A nanobody against a bacterial dioxygenase ferredoxin

Our starting design was a 123-residue nanobody that sat with its CDR2 and CDR3 loops against the ferredoxin subunit of bacterial 3-phenylpropionate/trans-cinnamate dioxygenase. All structures and binding effects here were inferred by computation rather than observed.

The target: MNMLQWHQVCACDDVDEEDVVEFEHGGKLYAIYHTPSGFYASAGLCTHETARLTEGLVFGEVIECPMHMGRFHIPTGAAKGAPVCVNLVTHPVRIEDGKVFIGLADD

The starting binder: EVQLVESGGGLVQPGRSLTLSCAASGFTFDGVAMGWYRQAPGKQRELVAAIMNDGFDYADSVKGRFTISRDNAKNSIYLQMNSLRPEDTALYYCAIPKQPNYWFTRTNDNVYWGQGTQVTVSS

Modelled complex:
């Protein structure tokens, strides 16, 4: 467990409701979602395959992986059944002055 | 219903230590951030320390002196406060964001609060 480093991803207005953007940091991909309940962040790759979640569909509080229709609950990362069974790693989000920040413990 | 109960505050001399505790109940989310705010008389409430699954953060004024920790089995967080200074005098609040995986904001308008525990550092 390391100290969080905060990285500005985008403005809140840059991501429409039920949409997702990608953030790259330290050679890793992250997904940042705007759902009806707010902004959230997870690892950017589906746990079943290495498909990019930013190419998937945000539907309410759910992200659907683009190739195999695996679904995850966005706020918690919970896998919602086959083909996915491993939860997404989630990351903290901070909203400040209309901007979205992701908190990362790496580098 | 989310409930937060702080304890461990008191009157201590400068340079001494205290441990604050916060017991939380009534929430079911993994990945929830928990944290400590403080408010000194006449000042705005400020985030002191916060912890979530993978990491933690501290206000610059307490780095190296305060340590946050979490006991998931007891659904509790702790704040070990070492080398206390008079400027650490404040009412200390436990807080949880109402949205899972959200971190804390300056406005405090979307968090659950406890009642607070007073820490007074005086000669």
């Amino acid at each position: 467990m390391n100290m969080l480093q905060w990285h500005q991803v985008c403005a809140c207005d840059d991501v429409d409701e039920e949409d997702v953007v990608e953030f790259e940091h330290g050679g890793k991909l992250y997904a940042i979602y705007h759902t009806p309940s707010g902004f959230y962040a997870s690892a950017g790759l589906c746990t079943h395959e290495t498909a990019r979640l930013t190419e998937g569909l945000v539907f309410g509080e759910v992200i659907e992986c683009p190739m195999h229709m695996g679904r995850f609950h966005i706020p918690t990362g919970a896998a919602k059944g086959a083909p996915v069974c491993v939860n997404l790693v989630t990351h903290p989000v901070r909203i400040e002055d209309g901007k979205v920040f992701i908190g990362l413990a790496d580098d | 219903e989310v409930q937060l109960v702080e304890s461990g505050g008191g009157l201590v001399q400068p340079g001494r230590s205290l441990t604050l505790s916060c017991a939380a109940s009534g929430f079911t989310f993994d990945g929830v951030a928990m944290g400590w705010y403080r408010q000194a008389p006449g000042k705005q409430r400020e985030l002191v320390a916060a912890i979530m699954n993978d990491g933690f953060d501290y206000a610059d004024s307490v780095k190296g002196r305060f340590t946050i920790s979490r006991d998931n089995a007891k659904n509790s967080i702790y704040l070990q406060m070492n080398s206390l200074r008079p400027e650490d005098t404040a009412l200390y609040y436990c807080a949880i964001p109402k949205q899972p995986n959200y971190w804390f904001t300056r406005t405090n308008d979307n968090v659950y609060w406890g009642q607070g525990t007073q820490v007074t550092v005086s000669s």

Numbering runs sequentially along each chain, without an antibody scheme. In the binder's CDR2, F56 lay against target M1, N2 and M3 and paired its backbone with target N2 and L4, while M52 rested on target P92. In CDR3, N101 and W103 made backbone hydrogen bonds with the target strand at V93. Between them, binder Y102 leaned on target F39, Y40 and I95. This design was our first running best.

1. The F56L+N101D variant was predicted to bind the target worse. Binder F56 had covered the target's N-terminus, and N101 had hydrogen-bonded to target T90 and the P75 backbone. Aspartate cannot donate to a backbone carbonyl as asparagine can, which may have mattered, but the variant had no reliable pose to inspect.

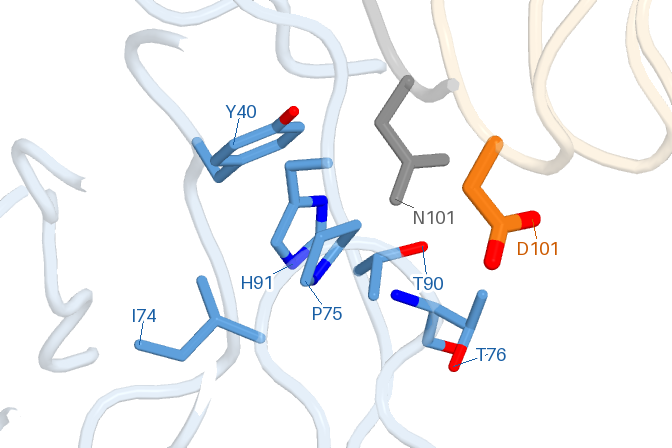
Binder N101D near target Y40, P75 and T90, with the old side chain gray, the new one orange and target residues blue. Dashes in these pictures mark polar contacts in a single prediction; the text goes by what most predictions agree on, which may be fewer bonds.

2. For G55P+N101G+Y102F+R106L, the predicted binding outlook was negative. The binder gave up the N101 amide and the Y102 hydroxyl, the likely partner of the target's F39 backbone, and proline may have strained CDR2. Binder R106 had held no lasting contact. With the new placement uncertain, we could not separate these effects.

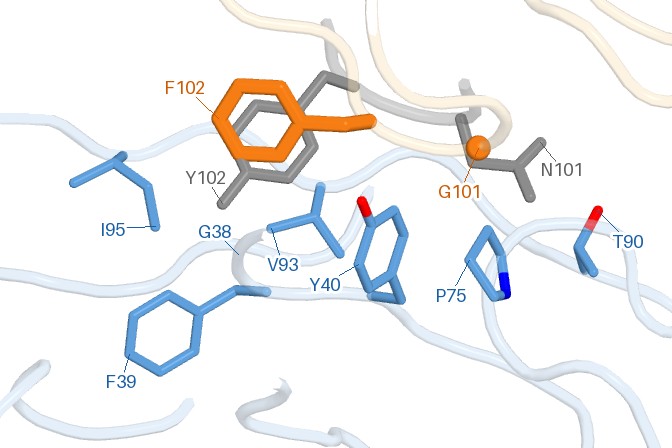
Binder N101G+Y102F near target F39, Y40, P75 and V93.

3. Introduced into this binder, G31N+M52F was a predicted improvement for binding. Where G31 had made no stable contact, N31 rested on target T90 and hydrogen-bonded to it and to the T76 backbone. Binder F52 spread across target T90, H91 and P92, whereas methionine had reached only P92. A polar amide and a broad ring plausibly both suited this loop, and the variant became the running best.

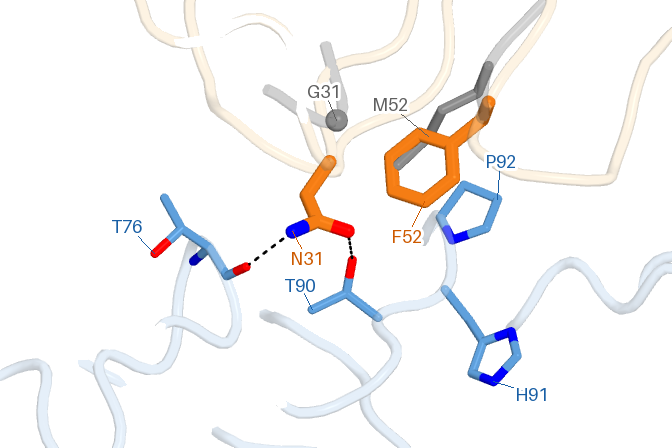
Binder G31N+M52F with target T76, T90, H91 and P92.

4. The N53T+G55V+F56Y+W103I variant was predicted to bind far worse, and it could not be placed with confidence. Binder N53 had hydrogen-bonded to the target's T90 backbone, and W103 had nestled against target L4, W6 and P92. Isoleucine was probably too small to span that patch, though the other mutations may have contributed.

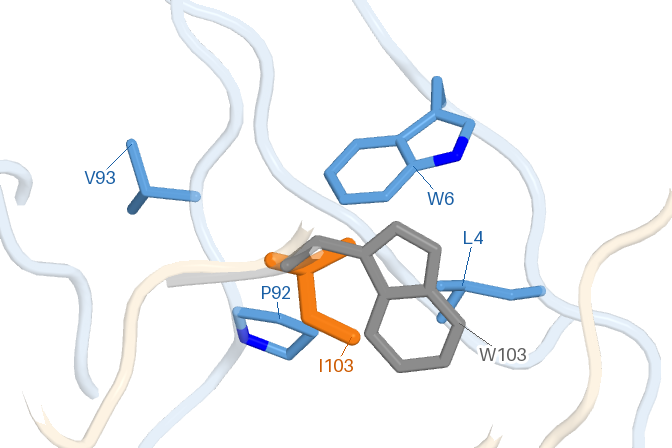
Binder W103I with target L4, W6, P92 and V93.

5. For N101D+W103F, the computed binding outlook was strongly negative. Aspartate put a charge where binder N101 had met target Y40, P75 and T90, and phenylalanine offered less surface than W103 to target L4, W6 and P92. Either could have hurt, but no dependable structure emerged.

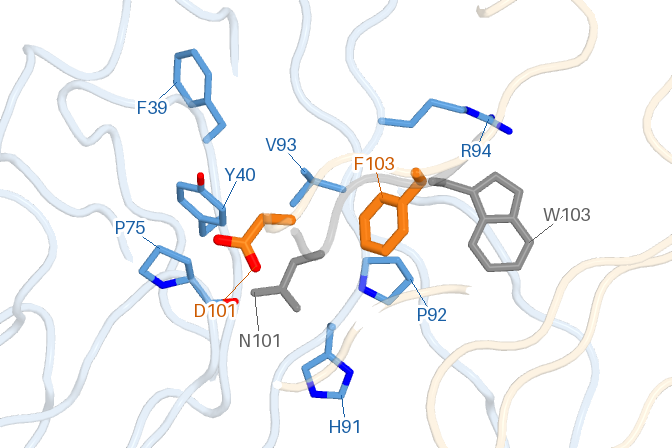
Binder N101D+W103F, laid onto the earlier design's pose, near target Y40, P75, P92 and V93.

6. Introduced together, F52R+N53S+G55Q+F56N was a large predicted setback for binding. Polar side chains replaced the binder rings that had covered target T90 to P92 and M1 to M3. Losing both may have stripped too much packing from CDR2, although the new contacts remained unknown.

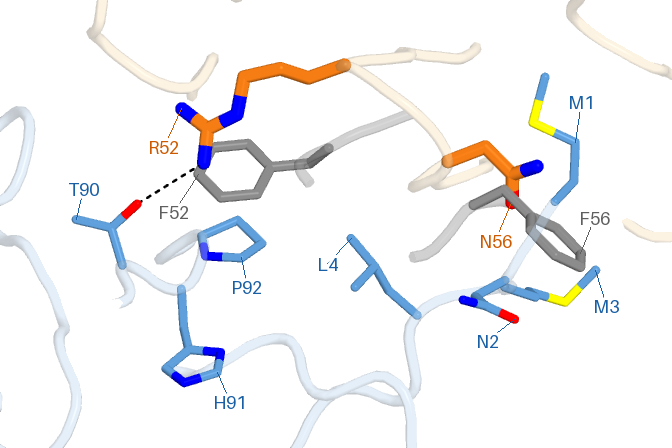
Binder F52R+F56N near target M1 to L4 and T90 to P92.

7. The N101H+Y102F variant was expected to bind worse. Binder H101 kept the hydrogen bond to the target's P75 backbone and lay against Y40, P75 and T76, but lost the bonds to T90 and V93. Lacking a hydroxyl, binder F102 lost the bond to the target's F39 backbone and retained only I95. Binder Q99 also let go of target Y40, and F52 of target T90. The added packing apparently could not repay these losses.

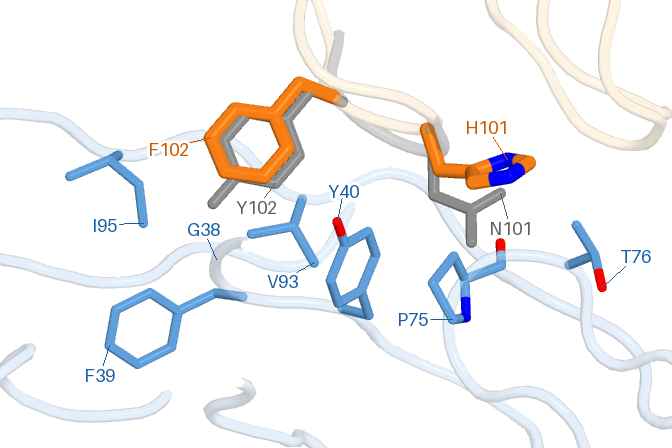
Binder N101H+Y102F with target F39, Y40, P75, T76 and I95.

8. For I51W+F52W+G55I+W103V, the predicted binding outlook was very poor, with no trustworthy pose. CDR2 gained bulk where I51 had touched target M1 and F52 had covered target T90 to P92. Meanwhile, a small valine replaced the W103 ring. Crowding in one binder loop and a gap in the other were both plausible.

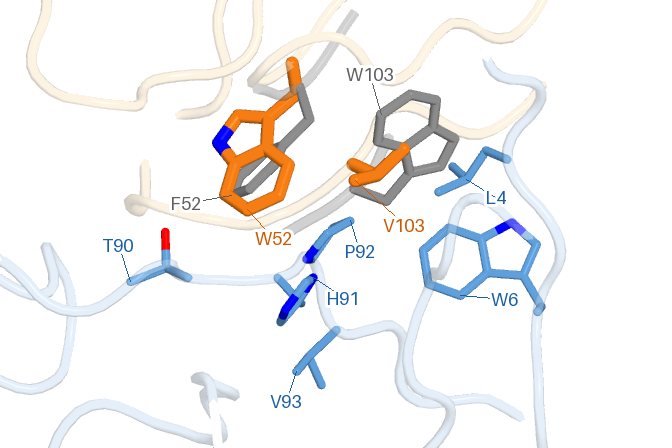
Binder F52W+W103V near target L4, W6, T90 and P92.

9. In this binder, N53G+G55S+P100R+Y102G was a major setback for modelled binding. Binder P100 had rested on target P75, Y102 on target F39, V93 and I95, and N53 had bonded to the target's T90 backbone. The glycines removed contacting side chains and may have loosened both loops, but the complex was too uncertain to tell.

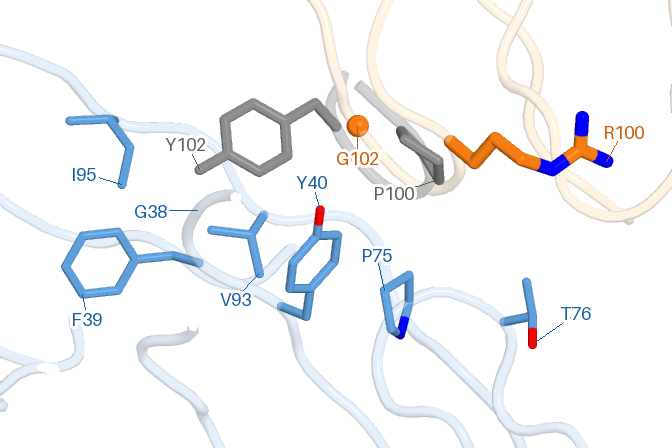
Binder P100R+Y102G near target F39, Y40, P75 and I95.

10. The F52R+N101G variant was predicted to bind better. Binder R52 still lay along target H91 and P92 and now hydrogen-bonded to T90 and its backbone, as suits a long chain with a polar tip. Binder G101 shed the asparagine's side-chain contacts but kept its backbone pairing with target V93. Nearby, binder P100 gained target T76 and Y102 traded target I95 for Y40, perhaps because glycine let the loop resettle. Binder D54 lost a backbone bond to target N2. Each mutation had appeared in a losing variant, so its company evidently mattered. This became the running best.

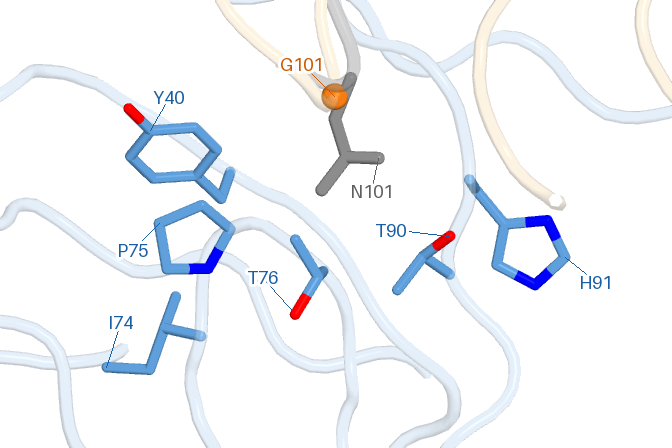
Binder N101G near target Y40, P75, T76 and T90.

11. For F56W+G101A, the expected binding outlook was strongly negative. Tryptophan enlarged the binder ring beside target M1 to M3, and alanine added a methyl where G101 had paired with target V93. Either might have disturbed close backbone pairing, though no credible pose was available to show it.

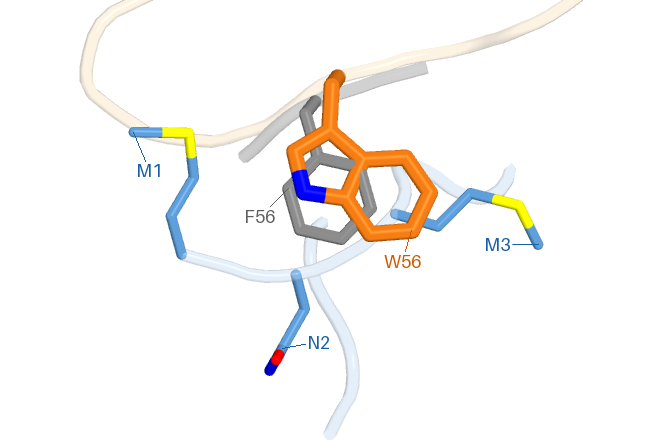
Binder F56W beside target M1, N2 and M3.

12. Introduced into the running best, F56N+P100E was a large predicted setback for binding. Binder N56 kept the backbone bonds to target N2 and L4 but lost the ring's packing on M1 to M3. Binder E100 only grazed target T76, where proline had rested, and Y102 stopped packing against target F39. Backbone pairing seemed insufficient without nonpolar contact around it.

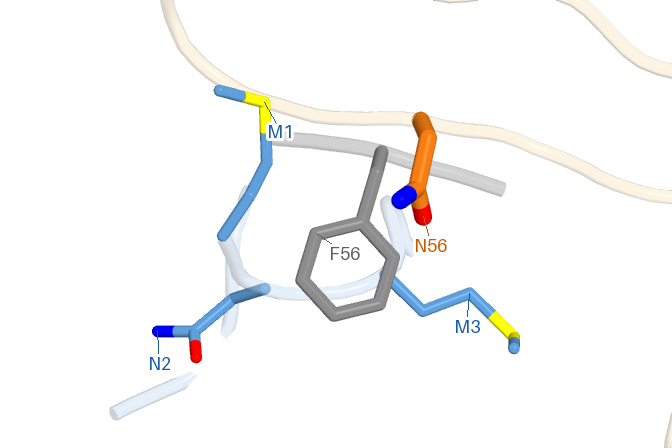
Binder F56N beside target M1, N2 and M3.

13. The N31L+F104Y variant was predicted to bind far worse, and its placement was unresolved. Leucine's side chain could not replace the hydrogen bond from binder N31 to the target's T76 backbone. Binder F104 had merely brushed target R94, so N31L seemed the likelier cause, though it was not tested alone.

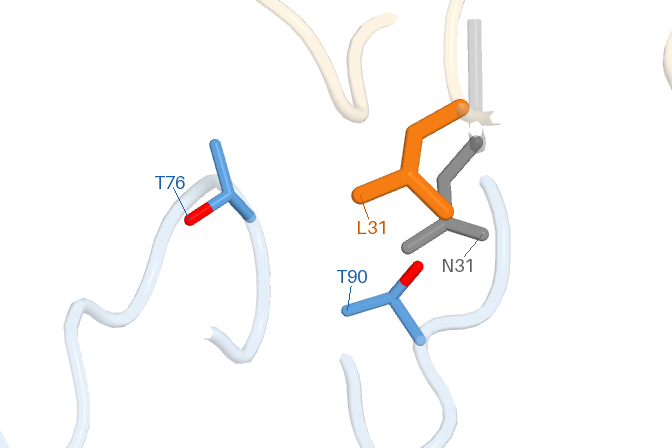
Binder N31L with target T76 and T90.

14. For R52Y+D54N+G55I+Y102Q, the predicted binding outlook was strongly positive. Binder Y52 combined ring packing across target T90 to P92 with a hydrogen bond to T90. Where G55 had hardly made contact, I55 reached a nonpolar patch of target L4, L104 and A105. Binder N54 gained a backbone hydrogen bond to target N2. The slimmer Q102 gave up packing on target F39 and V93 but kept Y40 and the bond to the F39 backbone. Binder N31 added bonds to the target backbone at L88 and T90. Together these gains apparently outweighed lost contacts from binder I51, F56 and Q99 to target M1, M3 and S37, respectively. The variant became the running best.

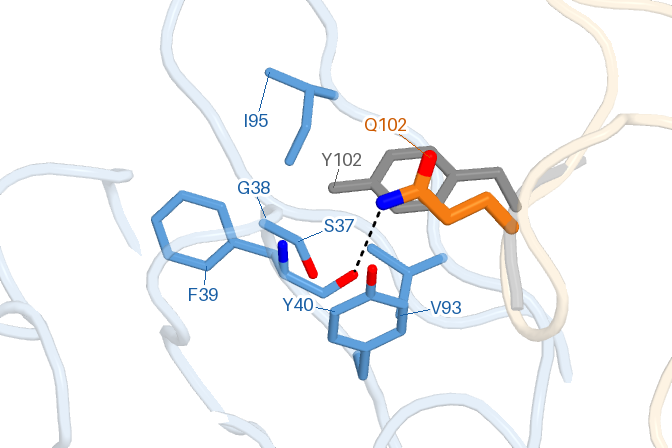
Binder Y102Q with target F39, Y40, V93 and I95.

15. Introduced together, N54D+I55D+D57E+W103Y was a setback for predicted binding. Binder D54 lost the bond to target N2, and the charged D55 kept only L4 of the target's nonpolar patch. Binder Y103 touched target W6, P92 and R94 but lost L4 and the V93 pairing, while N31 lost its bonds to target L88 and T90. Binder E57 left target L4 for a hydrogen bond to W6 and a salt bridge with R94, but such gains seemingly fell short.

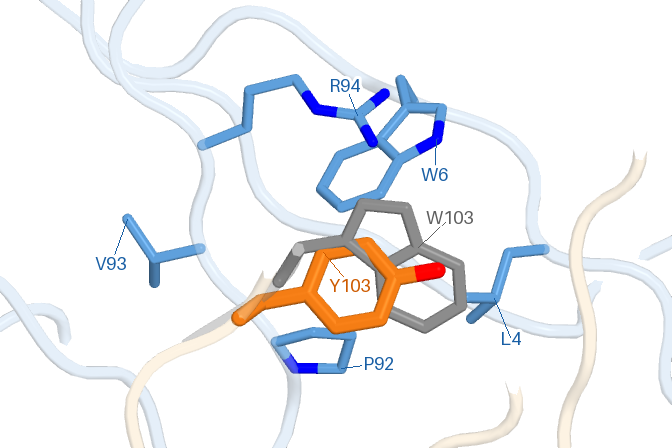
Binder W103Y with target L4, W6, P92, V93 and R94.

16. The N53T+I55Y+Y58A+G101A variant was computed to bind far worse. Binder T53 lost the bond to the target's T90 backbone, Y55 exchanged target L104 for N2, and A58 scarcely reached target M3, where tyrosine had rested. Binder A101 no longer paired with target V93, and N31 lost its bonds to the target's L88 and T90 backbone. The added methyl may have displaced CDR3, but the losses were too widespread to assign to one mutation.

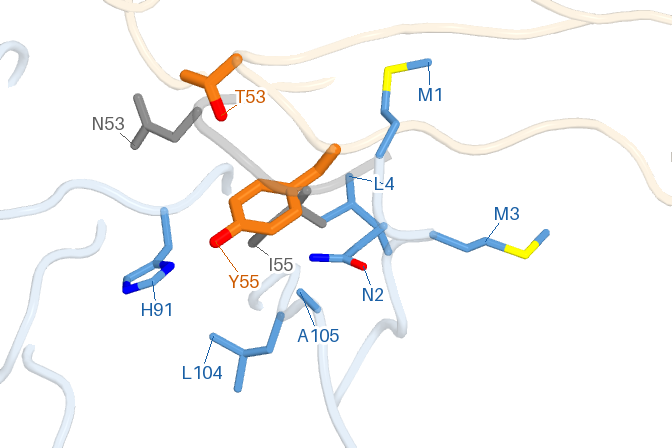
Binder N53T+I55Y near target N2, L4, H91, L104 and A105.

The best design overall was variant 14, predicted to bind far better than the start, with a confidently modelled interface. Relative to the start, it carried G31N+M52Y+D54N+G55I+N101G+Y102Q.

Its sequence: EVQLVESGGGLVQPGRSLTLSCAASGFTFDNVAMGWYRQAPGKQRELVAAIYNNIFDYADSVKGRFTISRDNAKNSIYLQMNSLRPEDTALYYCAIPKQPGQWFTRTNDNVYWGQGTQVTVSS

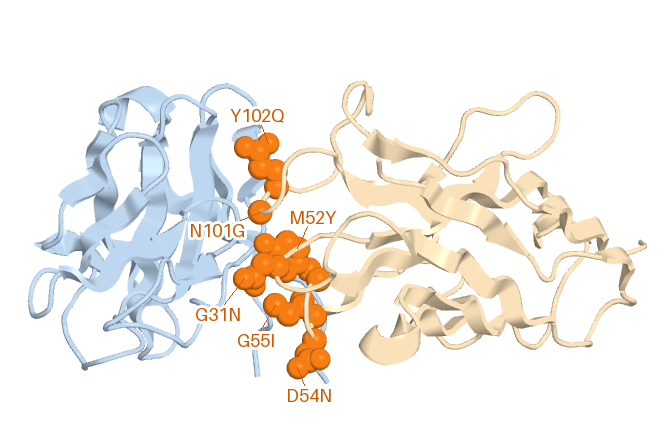
The whole final complex, with the target pale blue, the binder pale orange and side chains that differ from the start as orange spheres.

So what did this target want from a binder? Mutations always came in groups, so each preference remained an inference. The predictions favored backbone pairing supported by aromatic packing: binder F56 along target N2 to L4, and binder G101 and W103 at target V93, with the tryptophan covering target L4, W6 and P92. Around target T90, they favored asparagines at binder 31 and 53, and a side chain at 52 that could both pack and hydrogen-bond, such as tyrosine or arginine. They also favored isoleucine at binder 55 against target L4, L104 and A105, a neutral amide at binder 54, proline at 100, and a donor at 102, glutamine or tyrosine, for the target's F39 backbone.

The predictions went against every variant that replaced binder N53, F56, P100 or W103, even with another aromatic ring at 56 or 103. They also disfavored variants with leucine at binder 31, aspartate at 55, phenylalanine at 102, or aspartate, histidine or alanine at 101.